The starting design was a nanobody modelled against a largely helical surface of a BON domain-containing protein from a Dehalococcoidia bacterium.

Target sequence: MLEVEIRVMGHVNRDWSNMFGDLAITHKMDGSTTLSGSVRDQSELRGVLSALADLGLDLISVNTKTKSNANILHEGGD

Starting nanobody: EVQLVESGGGVVQPGGSLRLSCVASRITVSTSVMAWYRQTPGNQRDWLATIFSTGMLMYADSVKGRFTVSRDNAKNTVYLQMNSLRPEDTALYYCRDHRLDYWGQGTLVTVSS

Co-folded model of the target and the binder:
């Protein structure tokens, strides 16, 4: 699992936001959009980035935190 | 200016198959993000499937494994192959260009015995 925050310039139309699965979509007042949540792996992340680029949304930033199974196992007693 | 024309709808029995076509003009489907939606009366349009310019495919869970999107770049056409049709698949089916936010007029699919 990767926790991701992807920022793009432009608006993600709400009627097609379901393409991005469980990522939460937040439109900012500066005209940017943030997609945040979890993806399963690097391949899924790359698929999301490719889709956003294809939709014409310029990438501002990508921030990731690994919540790998190893991290989950360290927290598994919780 | 951009025109999307869906065709291939009709009446089929449950378990049947149908292939929808979306012929585009004034855009090139191979460099576009093309999608299929459907709508039943009184409801919002539901996203079904997308073919990205890279050829990447995404499907809604409700149709995964039954529907397949493809394109024929020489004919500038996007297809929706629908298999194992169910009465709940009865709807008006739309083709959409996601970048330009253009819709076709739709083609009606009725699944009924």

Structures and binding changes alike came from computed models, not measurements. Numbering is sequential along each chain.

The nanobody's Trp47 (framework), Thr50 and Met58 (CDR2) and His98 (CDR3) gathered around target Met19, while Phe52 and Met56 (CDR2) covered target Ala51. Target Asp54 touched Val33 (CDR1) and formed polar bonds with Ser53 (CDR2) and Arg99 (CDR3). Arg96 (CDR3) made a salt bridge to target Asp15. This design was the initial running best; all mutations below are in the nanobody.

The first candidate, Val33Gly/Arg99Tyr/Asp101Tyr, was predicted to be strongly deleterious. Val33 had rested against target Asp54 and Leu55, and Arg99 had paired with Asp54; Asp101 (CDR3) had no consistent partner. The candidate could not be placed reliably, possibly because both packing and charge pairing were removed.

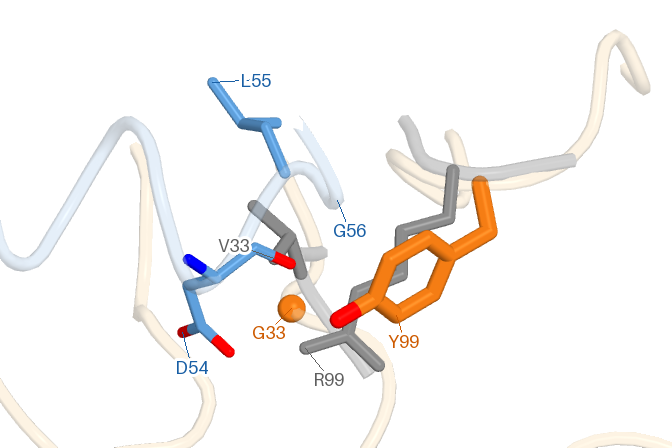
Arg99Tyr and Val33Gly overlaid on the earlier pose near target Asp54 and Leu55, with old side chains gray, new ones orange and target residues blue. Throughout, dashed lines are the polar contacts of just the one model drawn; only those that persist from model to model count as bonds in the text.

For Phe52Leu/Asp101Gly, the predicted effect was strongly negative. No dependable binding mode emerged. Leucine may cover target Ala51 and Asp54 less fully than the aromatic ring, although glycine could also have loosened CDR3.

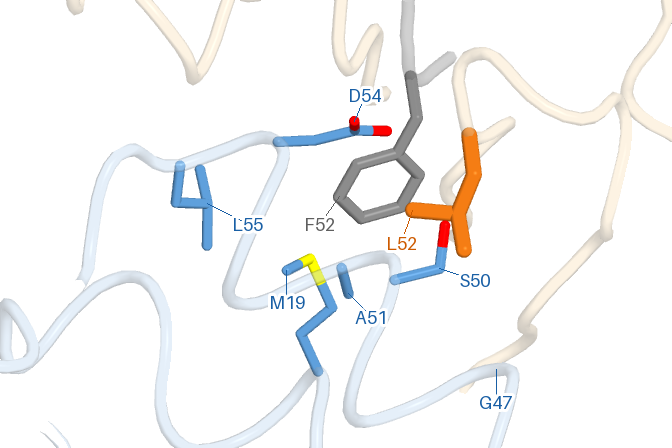
Phe52Leu beside target Met19, Ala51, Asp54 and Leu55.

Ser53Phe/Thr54Ile/Arg99Leu was also predicted to be highly deleterious, with an uncertain placement. Nonpolar side chains replaced the hydroxyl and positive charge that had engaged target Asp54, plausibly leaving its carboxylate without partners. Thr54 (CDR2) had only grazed the target.

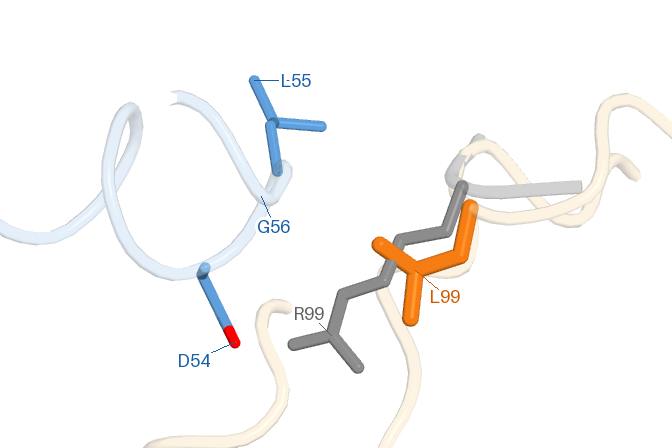
Arg99Leu superimposed on the earlier pose, with target Asp54 and Leu55.

Phe52Leu/Arg96Met/Arg99His had a negative predicted effect. It removed the arginines paired with target Asp15 and Asp54, along with the ring over target Ala51. Its orientation was unresolved, and the individual costs could not be separated.

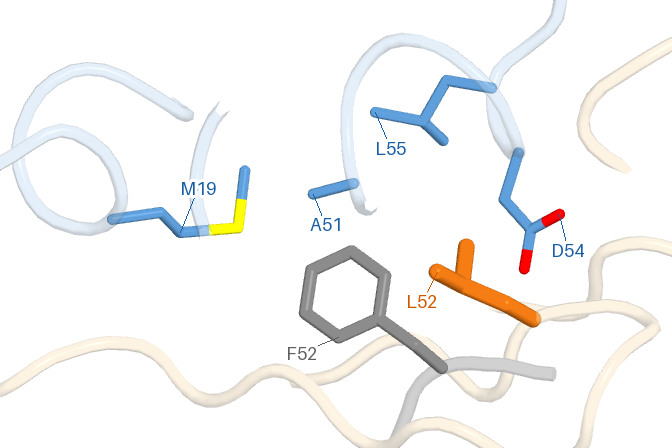
Phe52Leu among target Met19, Ala51, Asp54 and Leu55.

Val33Ala/Phe52Pro/Ser53Tyr was predicted to be severely deleterious and yielded no trustworthy complex. All three original residues had touched target Asp54. Shrinking two and enlarging the third probably spoiled the fit, and proline may have distorted CDR2.

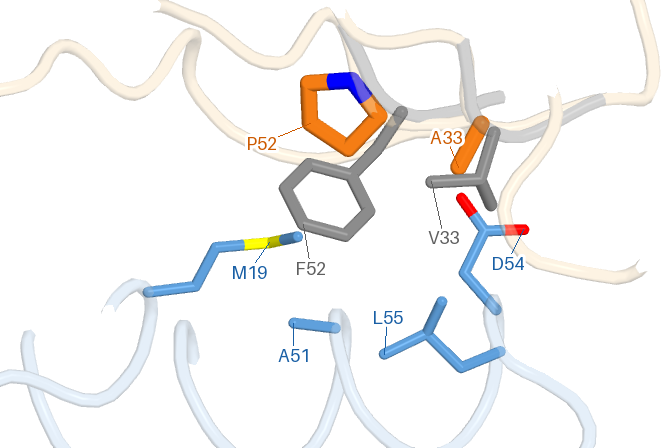
Phe52Pro and Val33Ala placed on the earlier pose beside target Ala51, Asp54 and Leu55.

The predicted effect of Phe52Arg/Met56Thr/Arg99Glu was large and negative, again without a settled orientation. Polar residues replaced the hydrophobic cover over target Gly47 and Ala51, and glutamate would be expected to repel target Asp54, which Arg99 had attracted.

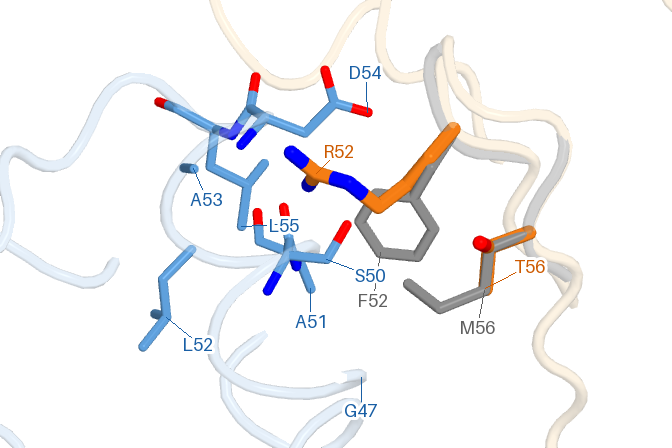
Phe52Arg and Met56Thr overlaid on the earlier pose along target Gly47, Ala51 and Asp54.

Met56Phe/Met58Leu/His98Ile was predicted to be beneficial and became the running best. Phe56 covered target Gly47 and Ala51, as methionine had, and Leu58 reached target Phe20 as well as Met19. Ile98 kept target Trp16 and Leu55 but lost Met19. Less flexible hydrophobic side chains may have suited this nonpolar surface, though no single mutation could be credited.

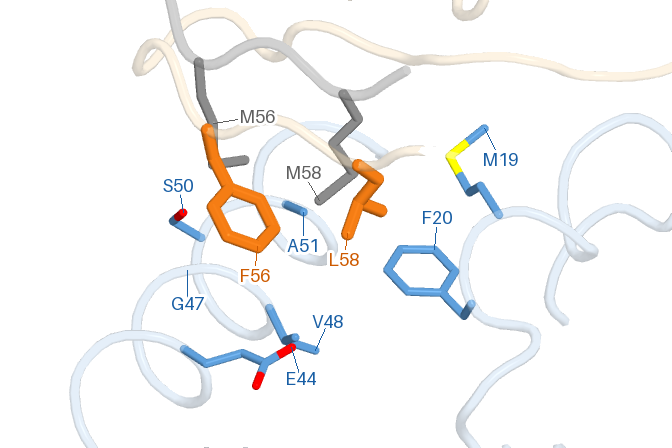
Met56Phe and Met58Leu with target Met19, Phe20, Gly47 and Ala51.

Phe56Tyr was predicted to be neutral and was not retained. Either ring lay over target Gly47 and Ala51, whose small size presumably leaves room for a flat aromatic group. The added hydroxyl found no evident partner.

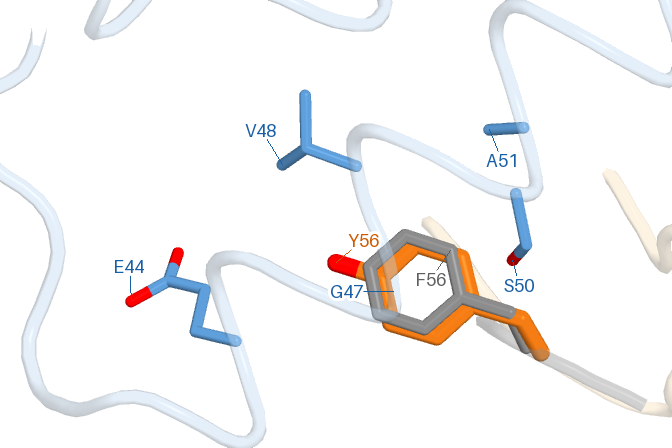
Phe56Tyr over target Gly47, Val48 and Ala51.

Met34Leu/Thr54Ser had a positive predicted effect and became the new running best. Position 34 (CDR1) made no sustained target contact with either residue, and Ser54, like threonine, only brushed target Ser50 and Asp54. Ile98 gained contact with target Met19, suggesting an indirect adjustment that the mutated residues' own contacts did not explain.

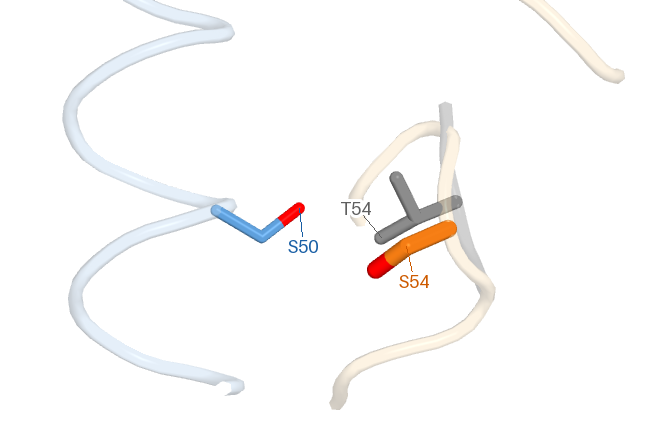
Thr54Ser next to target Ser50.

Phe52Ile/Ser54Lys/Asp101Gly was predicted to be strongly deleterious. Phe52 had by then spanned target Met19, Ala51, Asp54 and Leu55; isoleucine gave up Met19 and Leu55 and picked up Ser50. Lys54 only skimmed target Asp54. The nanobody shifted, pulling Phe56 off target Val48 and Ala51 and Leu58 off Met19. These losses apparently outweighed removing Asp101's negative charge from near target Asp15.

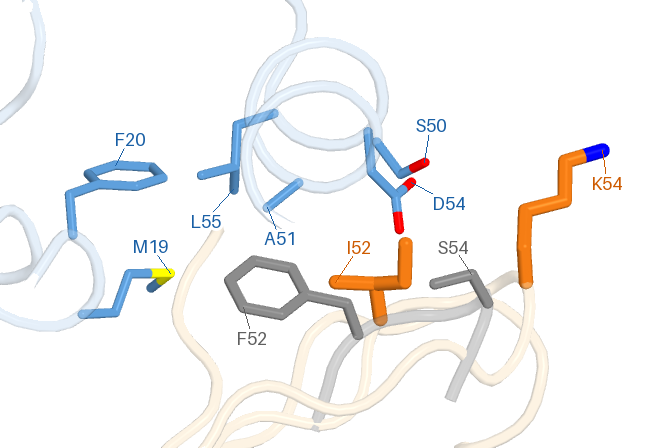
Phe52Ile and Ser54Lys near target Met19, Ser50, Ala51 and Asp54.

For Phe56Asn alone, the predicted effect was sharply negative. The ring's contacts with target Glu44, Gly47, Val48 and Ala51 gave way to a hydrogen bond to the Gly47 backbone. Leu58 also lost target Met19 and Phe20, and Val33 lost Asp54. Broad coverage seemed to matter more here than a polar bond.

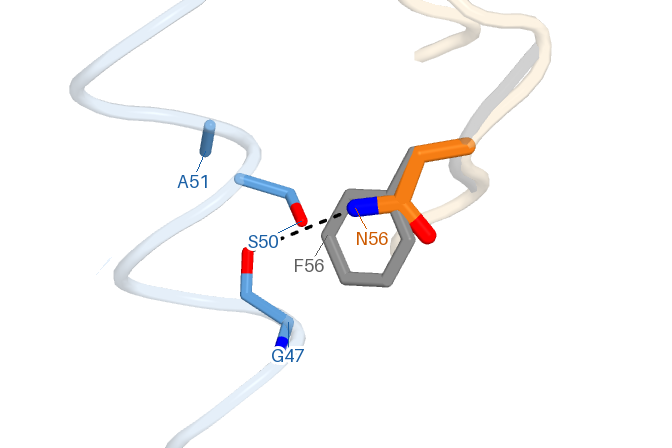
Phe56Asn with target Gly47, Ser50 and Ala51, the old binder overlaid on the new pose.

Ser53Asn/Ile98Leu/Arg99Lys was predicted to be highly deleterious despite its conservative chemistry. Asn53 kept the backbone hydrogen bond to target Asp54 but not serine's other one. Lys99 lay against target Leu55 instead of bonding to Asp54. Leu98 held target Trp16 and Met19 and added Leu55, so the thinner polar network was a plausible cause, alongside packing lost by Phe56 and Leu58.

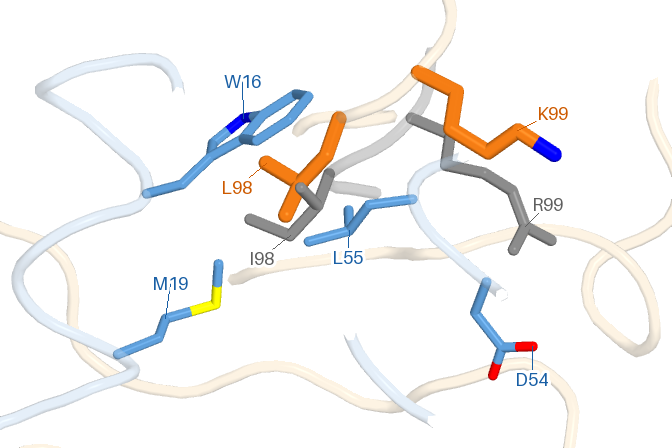
Ile98Leu and Arg99Lys with target Trp16, Met19, Asp54 and Leu55.

Leu58Met/Ile98Leu likewise had a strongly negative predicted effect. Met58 added target Val48 to Met19 and Phe20, while Leu98 exchanged target Trp16 for Leu55. Phe56 lost target Val48 and Ala51. Since both positions stayed hydrophobic, side-chain shape appeared to matter.

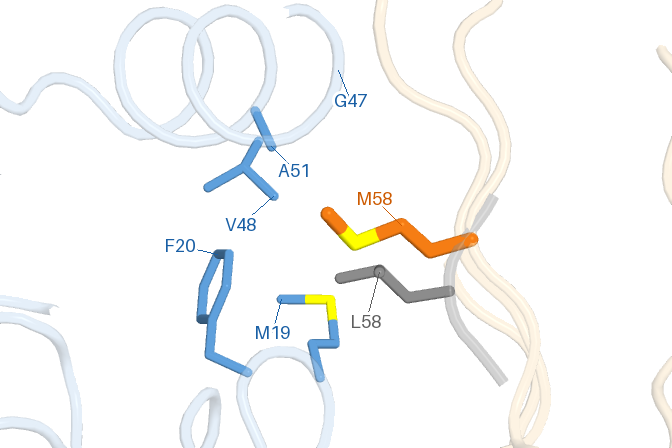
Leu58Met beside target Met19, Phe20 and Val48.

Phe52Leu/Asp101Gly, now applied to the current running best, was again predicted to be severely deleterious. Leu52 touched target Ser50, Ala51 and Asp54 but no longer Met19 or Leu55, and Gly101 removed the like charge near target Asp15. As with Ile52, the nanobody moved and Phe56 and Leu58 lost packing. The ring may have anchored the orientation, but both candidates also carried Gly101.

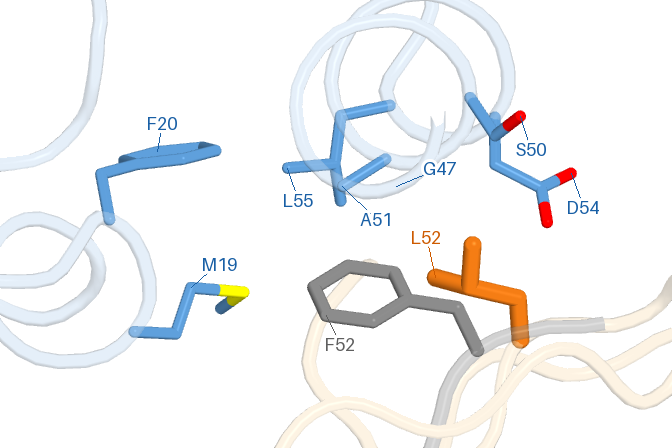
Phe52Leu among target Met19, Ser50, Ala51, Asp54 and Leu55.

The predicted effect of Thr50Lys was large and negative, and no reliable arrangement was found. Threonine had sat against target Met19, where a long, charged side chain would probably be crowded and poorly solvated.

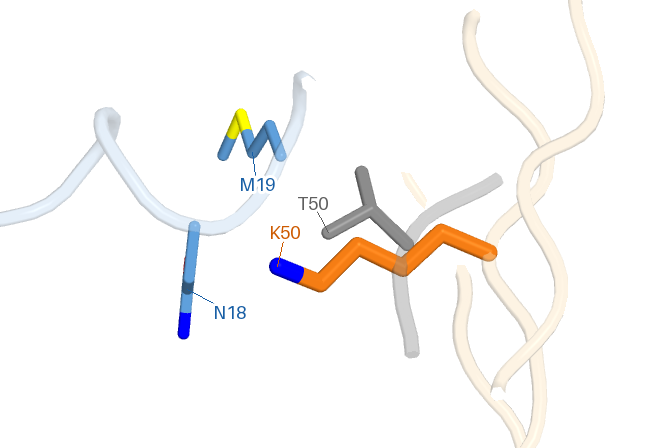
Thr50Lys near target Asn18 and Met19.

Ser53Thr was predicted to be beneficial and was carried forward as the running best. Threonine preserved serine's hydrogen bonding to target Asp54 and added close packing against it, presumably through the extra methyl group. The gain came even though Arg99 lost its salt bridge to that aspartate.

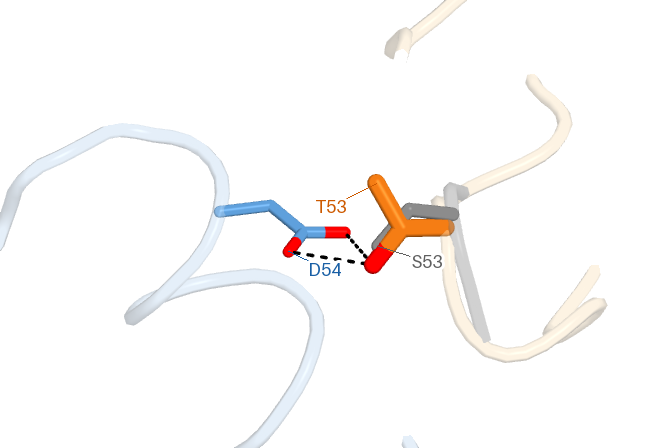
Ser53Thr beside target Asp54.

Thr50Phe/Phe52Leu/Phe56Gly was predicted to be strongly deleterious, and its position on the target was uncertain. It stripped away the rings covering the target helix from Glu44 to Leu55 and introduced bulk that may have crowded target Met19.

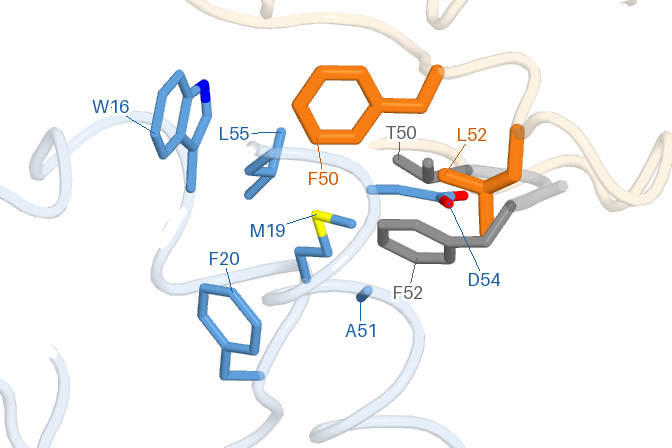
Phe52Leu and Thr50Phe with target Trp16, Met19, Ala51 and Leu55.

Val33Thr had a strongly negative predicted effect. Valine's packing against target Asp54 was replaced by a hydrogen bond to it. Because the side chains are similar in size, the cost may have come from burying a hydroxyl or disturbing the aspartate's existing partners; the contacts alone did not settle this.

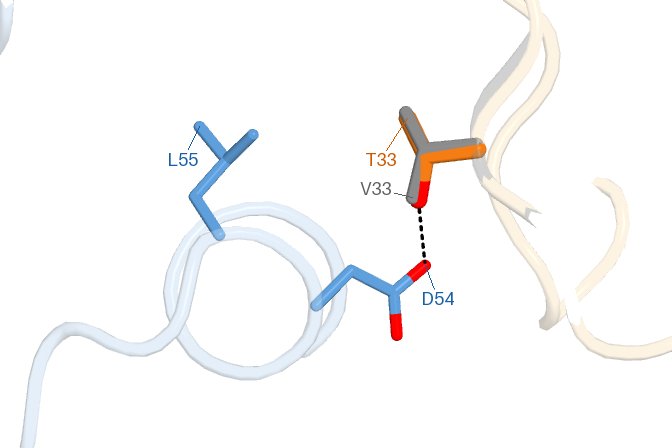
Val33Thr next to target Asp54 and Leu55.

The best design overall carried Met34Leu/Ser53Thr/Thr54Ser/Met56Phe/Met58Leu/His98Ile. It was predicted to bind far better than the starting nanobody, with a confidently modelled interface.

Final nanobody: EVQLVESGGGVVQPGGSLRLSCVASRITVSTSVLAWYRQTPGNQRDWLATIFTSGFLLYADSVKGRFTVSRDNAKNTVYLQMNSLRPEDTALYYCRDIRLDYWGQGTLVTVSS

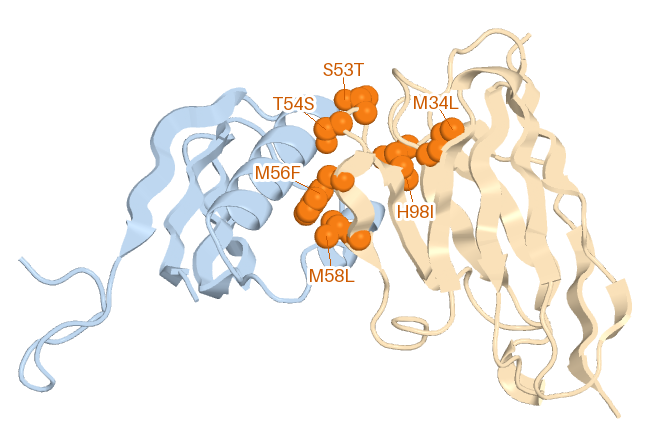
The final complex, with the target pale blue, the nanobody pale orange and side chains that differ from the start as orange spheres.

Taken together, the predictions favored close hydrophobic coverage of the target, flanked by polar partners for its aspartates. On the target helix around Gly47 and Ala51, they favored aromatic rings: phenylalanine or tyrosine at nanobody position 56, and phenylalanine at 52, although the latter was never mutated alone. Around target Trp16, Met19 and Phe20, they favored compact Thr50 and branched Leu58 and Ile98, alongside the unvaried Trp47. Target Asp54 was best served by nonpolar Val33, the hydroxyl and methyl of Thr53, and Arg99 bonding to its backbone, while target Asp15 paired with Arg96; the arginines were only replaced in combination with other mutations. The predictions disfavored smaller replacements for the rings, a long charged residue against target Met19, and exchanging nonpolar packing for a hydrogen bond at nanobody positions 33 and 56.